# Engineering a minibinder against a Saprospiraceae phosphoribosyltransferase domain

The target was a phosphoribosyltransferase domain-containing protein from Saprospiraceae, possibly represented here by a single domain. Its binding site combined a helix face, bearing both charged and hydrophobic side chains, with a neighboring loop.

Target sequence: MSIIKVNDLNFKLIINSEQIQAKVREIALHLERKLFQNSDIITLVIMDGAFIFAADLFRCINIEMQPKFIKIKSYLGETQSTEILIDHINIEIFKNKTIIIIEDIIDSGNSMFELVTKLKAASVKEIYLVAMIIKSSQIRSEINVDLFGYNIGPEFIIGYGMDYQGCGRGLQGIYQKMI

Starting binder, 69 residues: RELTAEEIVEALLKRPRFREAYEEALRAGQFKGLNPRQARHQVEFIAAPLAFEEGDPEIRALYEKLLRR

The predicted pose of the binder on its target:
């Protein structure tokens, strides 16, 4: 069992680099077959955490996708705000497009629910929500994740784009917080 | 007539390689908490590498039928 320390916490490896890369290839294969006839695909990469997953996926997948890198901000600094601002996006450009949303992890799904709602109001053709990780015990039942790599327990994780206090995003594997 | 999604899944489970992968995913909790649509997508996802990387023609035919549903 590989254990590392990041700031004040210890983490154990739960998903290694080889497992992650095999899963990315499986995700790419499935998306190719599901979408191979689509011609108007916009891919929304949710920054910062999804950047590594998205890069690996784009290098594996054999369909054309136009990436857009977006941040979802709460203008009051917390998810308890009444509105989540979608940074740098005129959402009207998505009309009649197939949208693939790429996330590193979906645990509660609050920001994803708001994003999906705004996209539907903009009359998109179709939305596919893709995440490397979901936490089914914490995810709101209203969120429909169309494809995911791993369904894990509620424990805090880092690595492969996911951070703790700004650290750990570059870890080759996915690590779980130890007690 | 066209097979229902349920009939296609039943046929996939008769393939030993798919059944083994499916049962492993169940034991690993990959279906936990999923609604029926998400569960169907997981079945499709499990079938894809068996259809194309391992090249099982019966799994491939079933997988492609399932995607069109």
């Amino acid at each position: 069992m590989s254990i590392i320390k990041v700031n004040d916490l210890n983490f154990k490896l739960i998903i290694n680099s080889e497992q992650i890369q095999a899963k990315v290839r499986e995700i790419a294969l499935h998306l190719e077959r599901k979408l191979f006839q689509n011609s108007d695909i916009i891919t929304l990469v949710i920054m910062d955490g999804a950047f590594i997953f998205a890069a690996d996926l784009f290098r594996c997948i054999n369909i054309e996708m136009q990436p857009k890198f977006i941040k979802i901000k709460s203008y009051l600094g917390e998810t308890q705000s009444t509105e989540i601002l979608i940074d740098h996006i005129n959402i009207e450009i998505f009309k009649n497009k197939t949208i693939i949303i790429i996330e590193d992890i979906i645990d509660s799904g609050n920001s994803m629910f708001e994003l999906v709602t705004k996209l539907k109001a903009a009359s998109v053709k179709e939305i596919y929500l893709v995440a490397m990780i979901i936490k089914s015990s914490q995810i709101r039942s209203e969120i429909n994740v169309d494809l995911f790599g791993y369904n894990i327990g509620p424990e805090f994780i880092i690595g492969y784009g996911m951070d703790y206090q700004g650290c750990g995003r570059g870890l080759q594997g996915i690590y779980q917080k130890m007690i | 007539r066209e097979l229902t999604a349920e009939e296609i899944v039943e046929a996939l489970l008769k393939r030993p390689r798919f059944r083994e992968a499916y049962e492993e995913a169940l034991r690993a909790g990959q279906f936990k908490g999923l609604n029926p649509r998400q569960a169907r997508h997981q079945v499709e996802f499990i079938a894809a590498p068996l259809a194309f990387e391992e090249g099982d023609p019966e799994i491939r035919a079933l997988y492609e039928k399932l995607l069109r549903r």

All structures and binding outcomes here were predicted from modeled interfaces, not measured.

In the starting model, a binder loop lay against target Ser136, Phe148 and Asn151. The binder's third helix placed Phe45 among target Lys23, Glu26, Ile27, His30 and Leu147, while its fourth helix met target His30, Arg33 and Lys34. Each mutant was made from, and compared with, the current lead, the best binder up to that point.

## 1. K32D/H41N

Predicted affinity was much higher for K32D/H41N than for the starting design. Binder Asp32, like the lysine before it, hydrogen-bonded through its backbone to target Ser136 and Asn151. In the third helix, Asn41 kept histidine's hydrogen bond to the backbone of target Asp146 but no longer packed against that residue. These contacts did not explain the gain, and neither mutation could be credited alone. The mutant became the current lead.

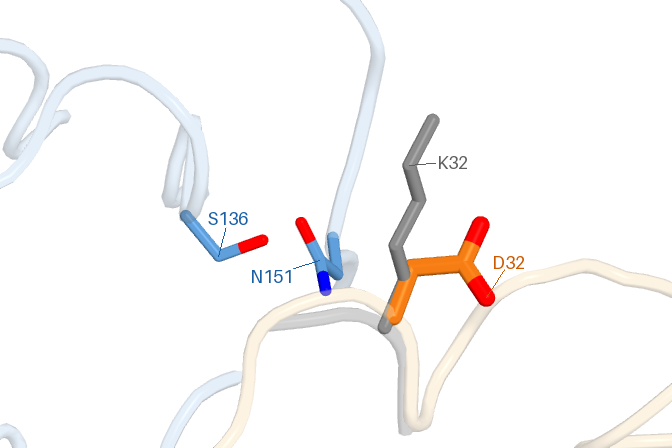
K32D beside target Ser136 and Asn151, with the old side chain gray, the new one orange and target residues blue. Only one of the repeated predictions is pictured each time, with dashes for its possible hydrogen bonds; a bond that most other predictions lack is treated as absent in the text.

## 2. Q30N/Y63Q

The calculation strongly disfavored Q30N/Y63Q. In the binder loop, Asn30 still hydrogen-bonded to target Asn151 but lost glutamine's packing. In the fourth helix, Tyr63 had hydrogen-bonded to target His30 and rested against it and Arg33, whereas Gln63 made no lasting contact. Losing the aromatic ring plausibly contributed, and neither mutation was kept.

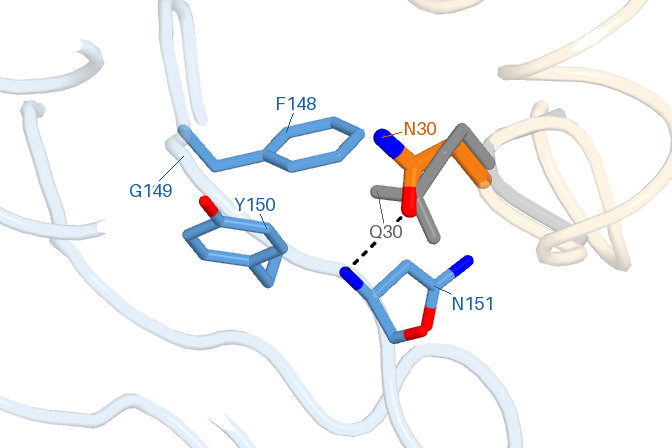
Q30N near target Phe148, Gly149, Tyr150 and Asn151.

## 3. L34W/P49F

L34W/P49F was predicted to be severely damaging. Leu34 in the binder loop had touched target Phe148, and Pro49 in the third helix had touched target Glu26. The mutant could not be placed reliably on the target, so its contacts were unknown. One or both aromatic rings may have been too bulky. The current lead stood.

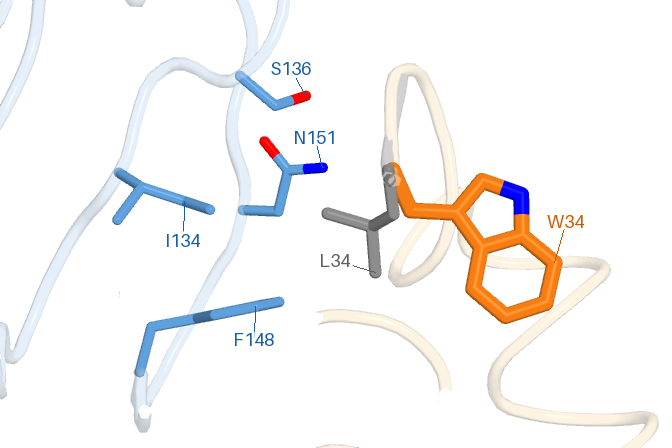
L34W with target Ile134, Ser136, Phe148 and Asn151.

## 4. D32M/F45L

With D32M/F45L, predicted affinity was lower. Binder Met32 preserved the backbone hydrogen bonds of Asp32. Binder Leu45 still reached target Glu26, Ile27 and His30, but lost phenylalanine's contacts with Lys23 and Leu147. Leucine probably filled the space between the target's helix and loop less completely, although removing the charge at binder position 32 may also have mattered. The pair was discarded.

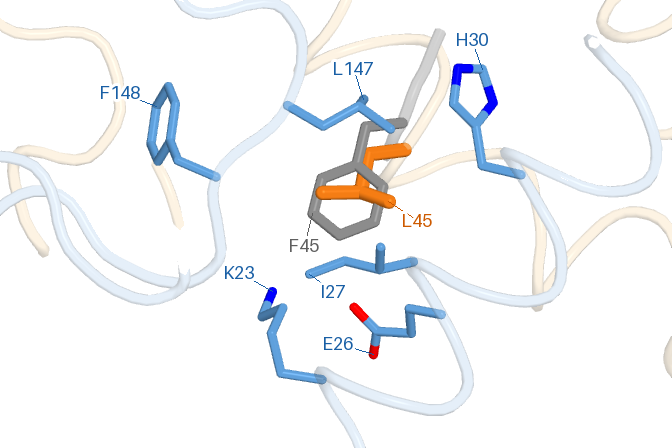
F45L among target Lys23, Glu26, Ile27, His30, Leu147 and Phe148.

## 5. P49N/F52Y

P49N/F52Y, in the third helix, was disfavored by the calculation. Both positions kept their packing, while binder Asn49 added a hydrogen bond to target Glu26 and binder Tyr52 added one to target Arg33. Polar groups must shed water to form such bonds, and that cost may have outweighed the benefit here. The current lead was unchanged.

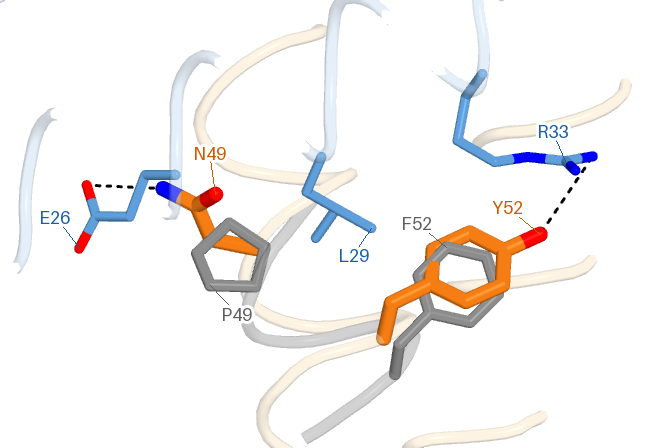
P49N/F52Y opposite target Glu26, Leu29 and Arg33.

## 6. P49Q/E64A

Predicted affinity was far lower for P49Q/E64A. Binder Gln49 packed against target Glu26, as proline had, and also hydrogen-bonded to it. Glu64 in the fourth helix had only grazed target Arg33 in the current lead, and Ala64 had no stable partner. These modest changes did not account for so large a loss, though proline may have helped to shape the helix. Neither mutation was retained.

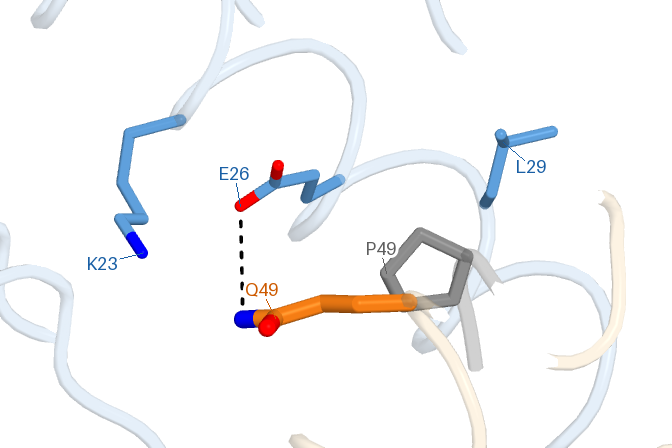
P49Q alongside target Lys23, Glu26 and Leu29.

## 7. Q38E/Q42H

Q38E/Q42H was predicted to be advantageous. Gln38, early in the binder's third helix, had merely brushed target Ile143, Asn144 and Val145. Glu38 packed against target Asn144 and hydrogen-bonded to the backbone of Val145, while binder His42 maintained glutamine's contact with target Phe148.

A carboxylate is a good partner for a backbone NH, and an imidazole ring can pack well against a phenyl ring, so either mutation could have helped. Both were carried forward in the new current lead.

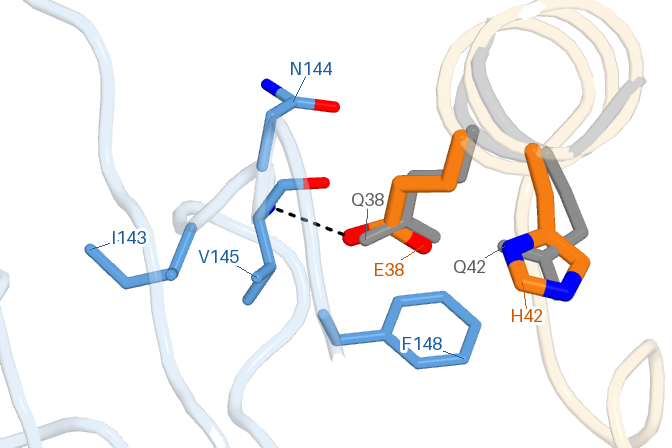
Q38E/Q42H with target Ile143, Asn144, Val145 and Phe148.

## 8. G33L/N35F

The loop mutant G33L/N35F was heavily disfavored by the calculation. Binder Gly33 had lightly touched target Ser136, and binder Asn35 had hydrogen-bonded to target Asn144. No dependable bound arrangement emerged for the mutant. A phenyl ring cannot reproduce an amide's hydrogen bonding, and leucine permits fewer backbone conformations than glycine, so either could have disturbed the loop. Both were dropped.

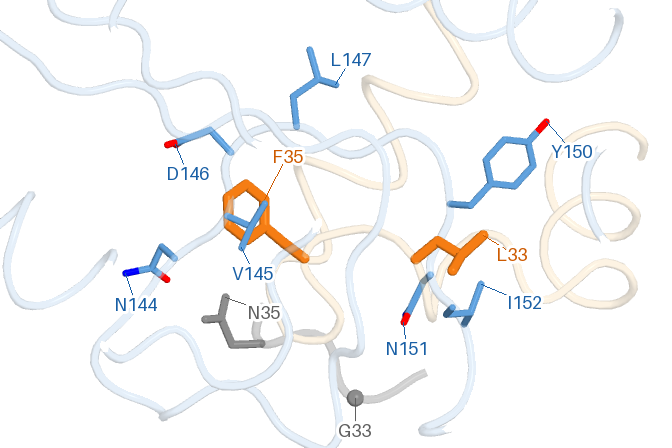
G33L/N35F laid onto the earlier design's pose, near target Asn144, Val145, Asp146 and Asn151.

## 9. R37S/E38K

For R37S/E38K, predicted affinity was much lower, and the binding geometry became uncertain. Binder Arg37 had packed against target Asn144 and formed a salt bridge with Asp146, which serine could not replace. Binder Lys38 reversed the charge of a residue that had bonded to the backbone of target Val145. Either change might have loosened the hold on the target loop, and the pair was rejected.

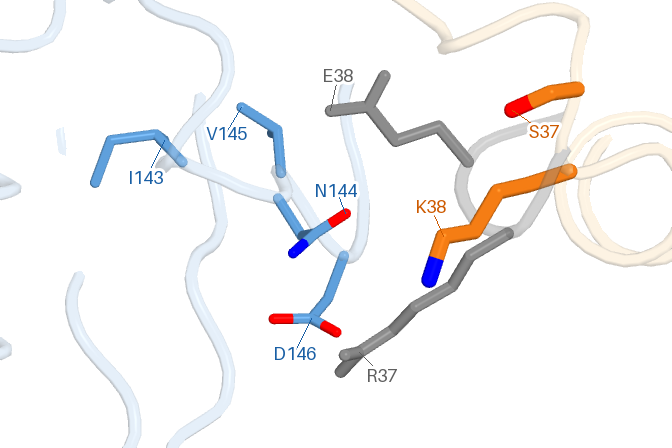
R37S/E38K superimposed on the earlier design's pose, with target Ile143 through Asp146.

## 10. F31L/Y63F

F31L/Y63F was predicted to be damaging. Binder loop position 31 had only marginal contact with target Asn151 before and after. Binder Phe63 retained the ring's packing against target His30 and Arg33, but lost the hydrogen bond to His30. This suggested a role for the tyrosine hydroxyl, although F31L might have altered the binder's own packing. The current lead remained in place.

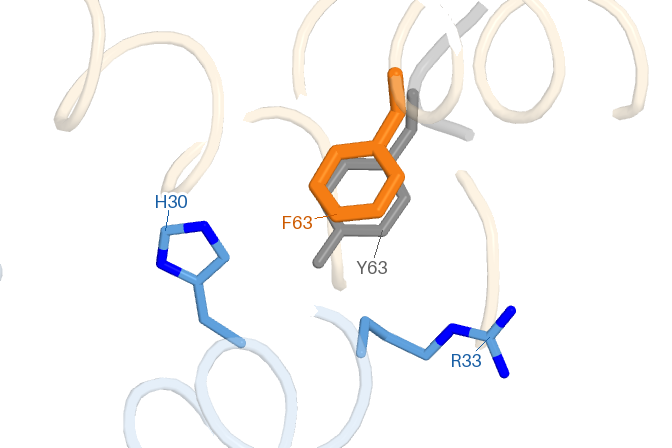
Y63F next to target His30 and Arg33.

## 11. R37S/E53N

R37S/E53N was predicted to be tolerated, with little net change. Binder Ser37 gave up the salt bridge to target Asp146 and scarcely reached Asn144, while binder Asn53 removed a negative charge near target Glu26. A loss and a gain may have canceled, or both may have been minor. The result also hinted that E38K had been important in the decline of mutant 9. This pair was not adopted.

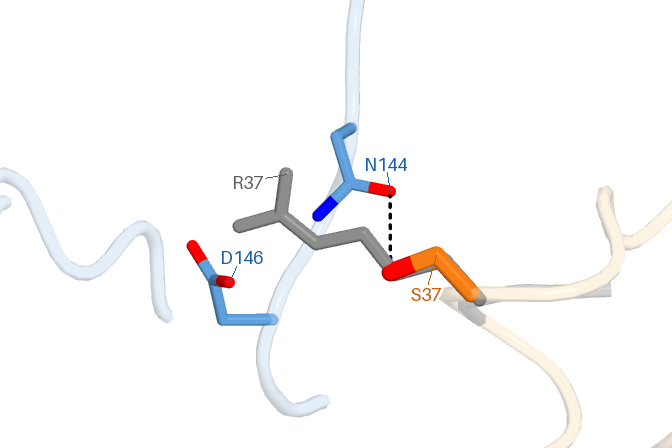
R37S near target Asn144 and Asp146.

## 12. Q30T/F45W

The calculation sharply disfavored Q30T/F45W and gave no trustworthy placement for it. Binder Gln30 had packed against and hydrogen-bonded to target Asn151, while binder Phe45 had spanned the target's helix and Leu147. Tryptophan may have overfilled that space, or the short, branched threonine may have suited the loop poorly. Neither was kept.

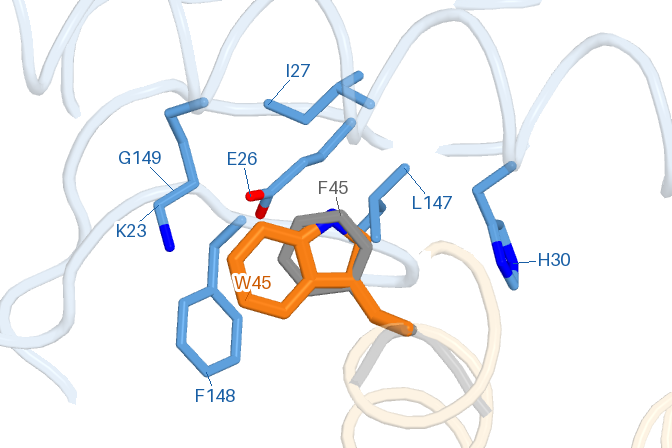
F45W amid target Lys23, Glu26, Ile27, His30 and Leu147 through Gly149.

## 13. E38D/F45N

E38D/F45N gave far lower predicted affinity. Binder Asp38 preserved glutamate's contacts with target Asn144 and Val145. Binder Asn45 still touched target Leu147 and gained a hydrogen bond to the backbone of Phe148, but lost all of phenylalanine's packing against the target helix. That loss seemed the likelier cause, consistent with the milder decline of the Leu45 mutant. The current lead was retained.

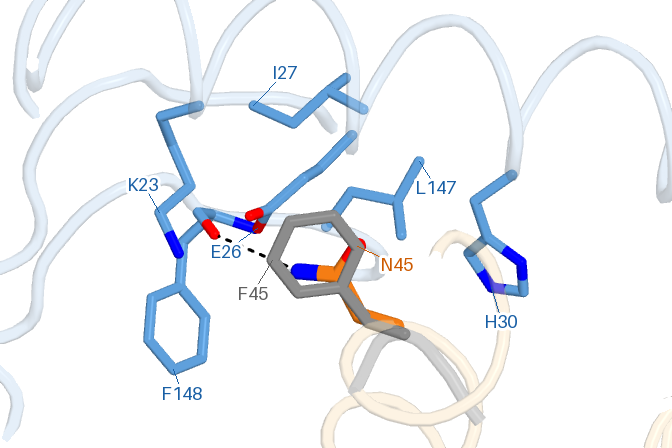
F45N with target Lys23, Glu26, Ile27, His30, Leu147 and Phe148.

## 14. F52Y/E53Q

F52Y/E53Q was favored by the calculation. Binder Tyr52 lay against target Leu29 and Arg33, as phenylalanine had. Replacing binder Glu53 with glutamine removed the like charge near target Glu26 and added packing against Leu29. Binder Arg60 also no longer sat close to the similarly charged target Arg33.

Neither F52Y in mutant 5 nor charge removal in mutant 11 had come with a net gain. Glutamine's combination of neutrality and reach was therefore a plausible explanation, though it was never tested alone. This mutant became the current lead.

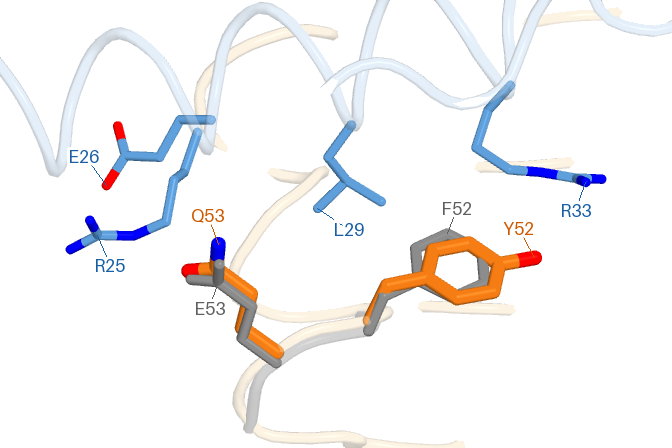
F52Y/E53Q facing target Arg25, Glu26, Leu29 and Arg33.

## 15. E44H/L67A

E44H/L67A was predicted to be highly damaging. Glu44 in the binder's third helix had formed a salt bridge with target Lys34, and Leu67 in the fourth had leaned against target Arg33 and Lys34. The mutant's position was too uncertain to assign contacts, but it probably lacked both a complementary charge and nonpolar cover for this basic patch. It was set aside.

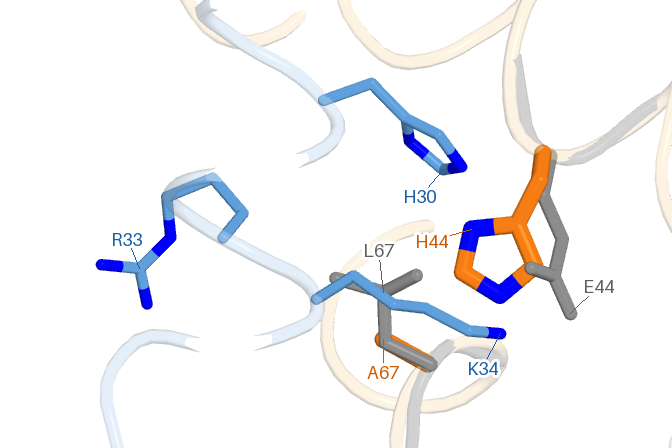
E44H/L67A overlaid on the earlier design's pose, beside target His30, Arg33 and Lys34.

## 16. F31M/L34R

Predicted affinity was much lower with F31M/L34R, and no convincing complex was obtained. Binder Phe31 had only skimmed target Asn151, whereas binder Leu34 had packed against target Phe148. As with tryptophan earlier, arginine may have fitted poorly where a compact hydrophobic residue had sat, although F31M could have contributed. The current lead was kept.

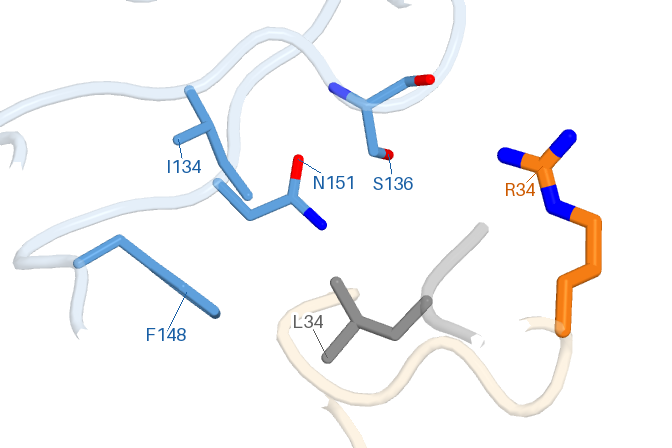
L34R near target Ile134, Ser136, Phe148 and Asn151.

## What the target wants from a binder

The best design was mutant 14, which carried K32D/Q38E/H41N/Q42H/F52Y/E53Q and had much higher predicted affinity than the starting binder.

Final sequence: RELTAEEIVEALLKRPRFREAYEEALRAGQFDGLNPREARNHVEFIAAPLAYQEGDPEIRALYEKLLRR

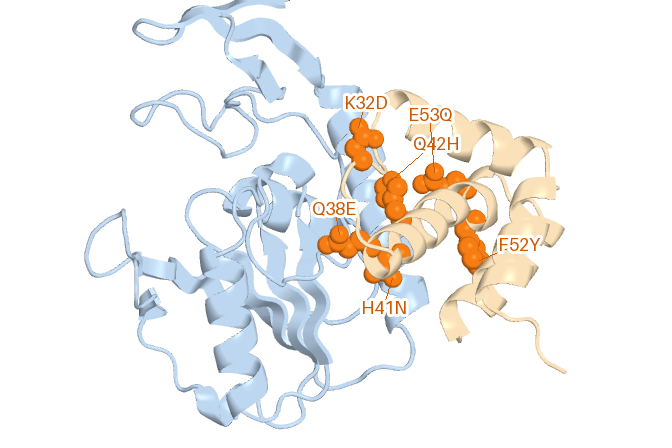
The final complex, with the target pale blue, the binder pale orange and side chains that differ from the start as orange spheres.

Along the target helix, the predictions favored aromatic packing: binder Phe45 between that helix and target Leu147, a ring at binder position 52 over target Leu29 and Arg33, and binder Tyr63 hydrogen-bonded to target His30. They also favored keeping binder Glu44 and Leu67 against target Lys34, with Pro49 and a neutral Gln53 near target Glu26 and Leu29.

Along the target loop, the preferred binder combined Leu34 and His42 against target Phe148 with hydrogen bonds from its own Gln30, Asn35, Glu38 and the backbone of Asp32. The Asp32/Asn41 pair brought a large predicted gain for unclear reasons, while binder Arg37 appeared replaceable in one context.

The predictions argued against resizing binder Phe45 or making it polar, replacing Pro49 or Tyr63, adding bulk at positions 33 to 35, and placing positive charge at 34 or 38. New hydrogen bonds did not reliably help. Because every mutant carried two mutations, these preferences for individual positions remained inferences.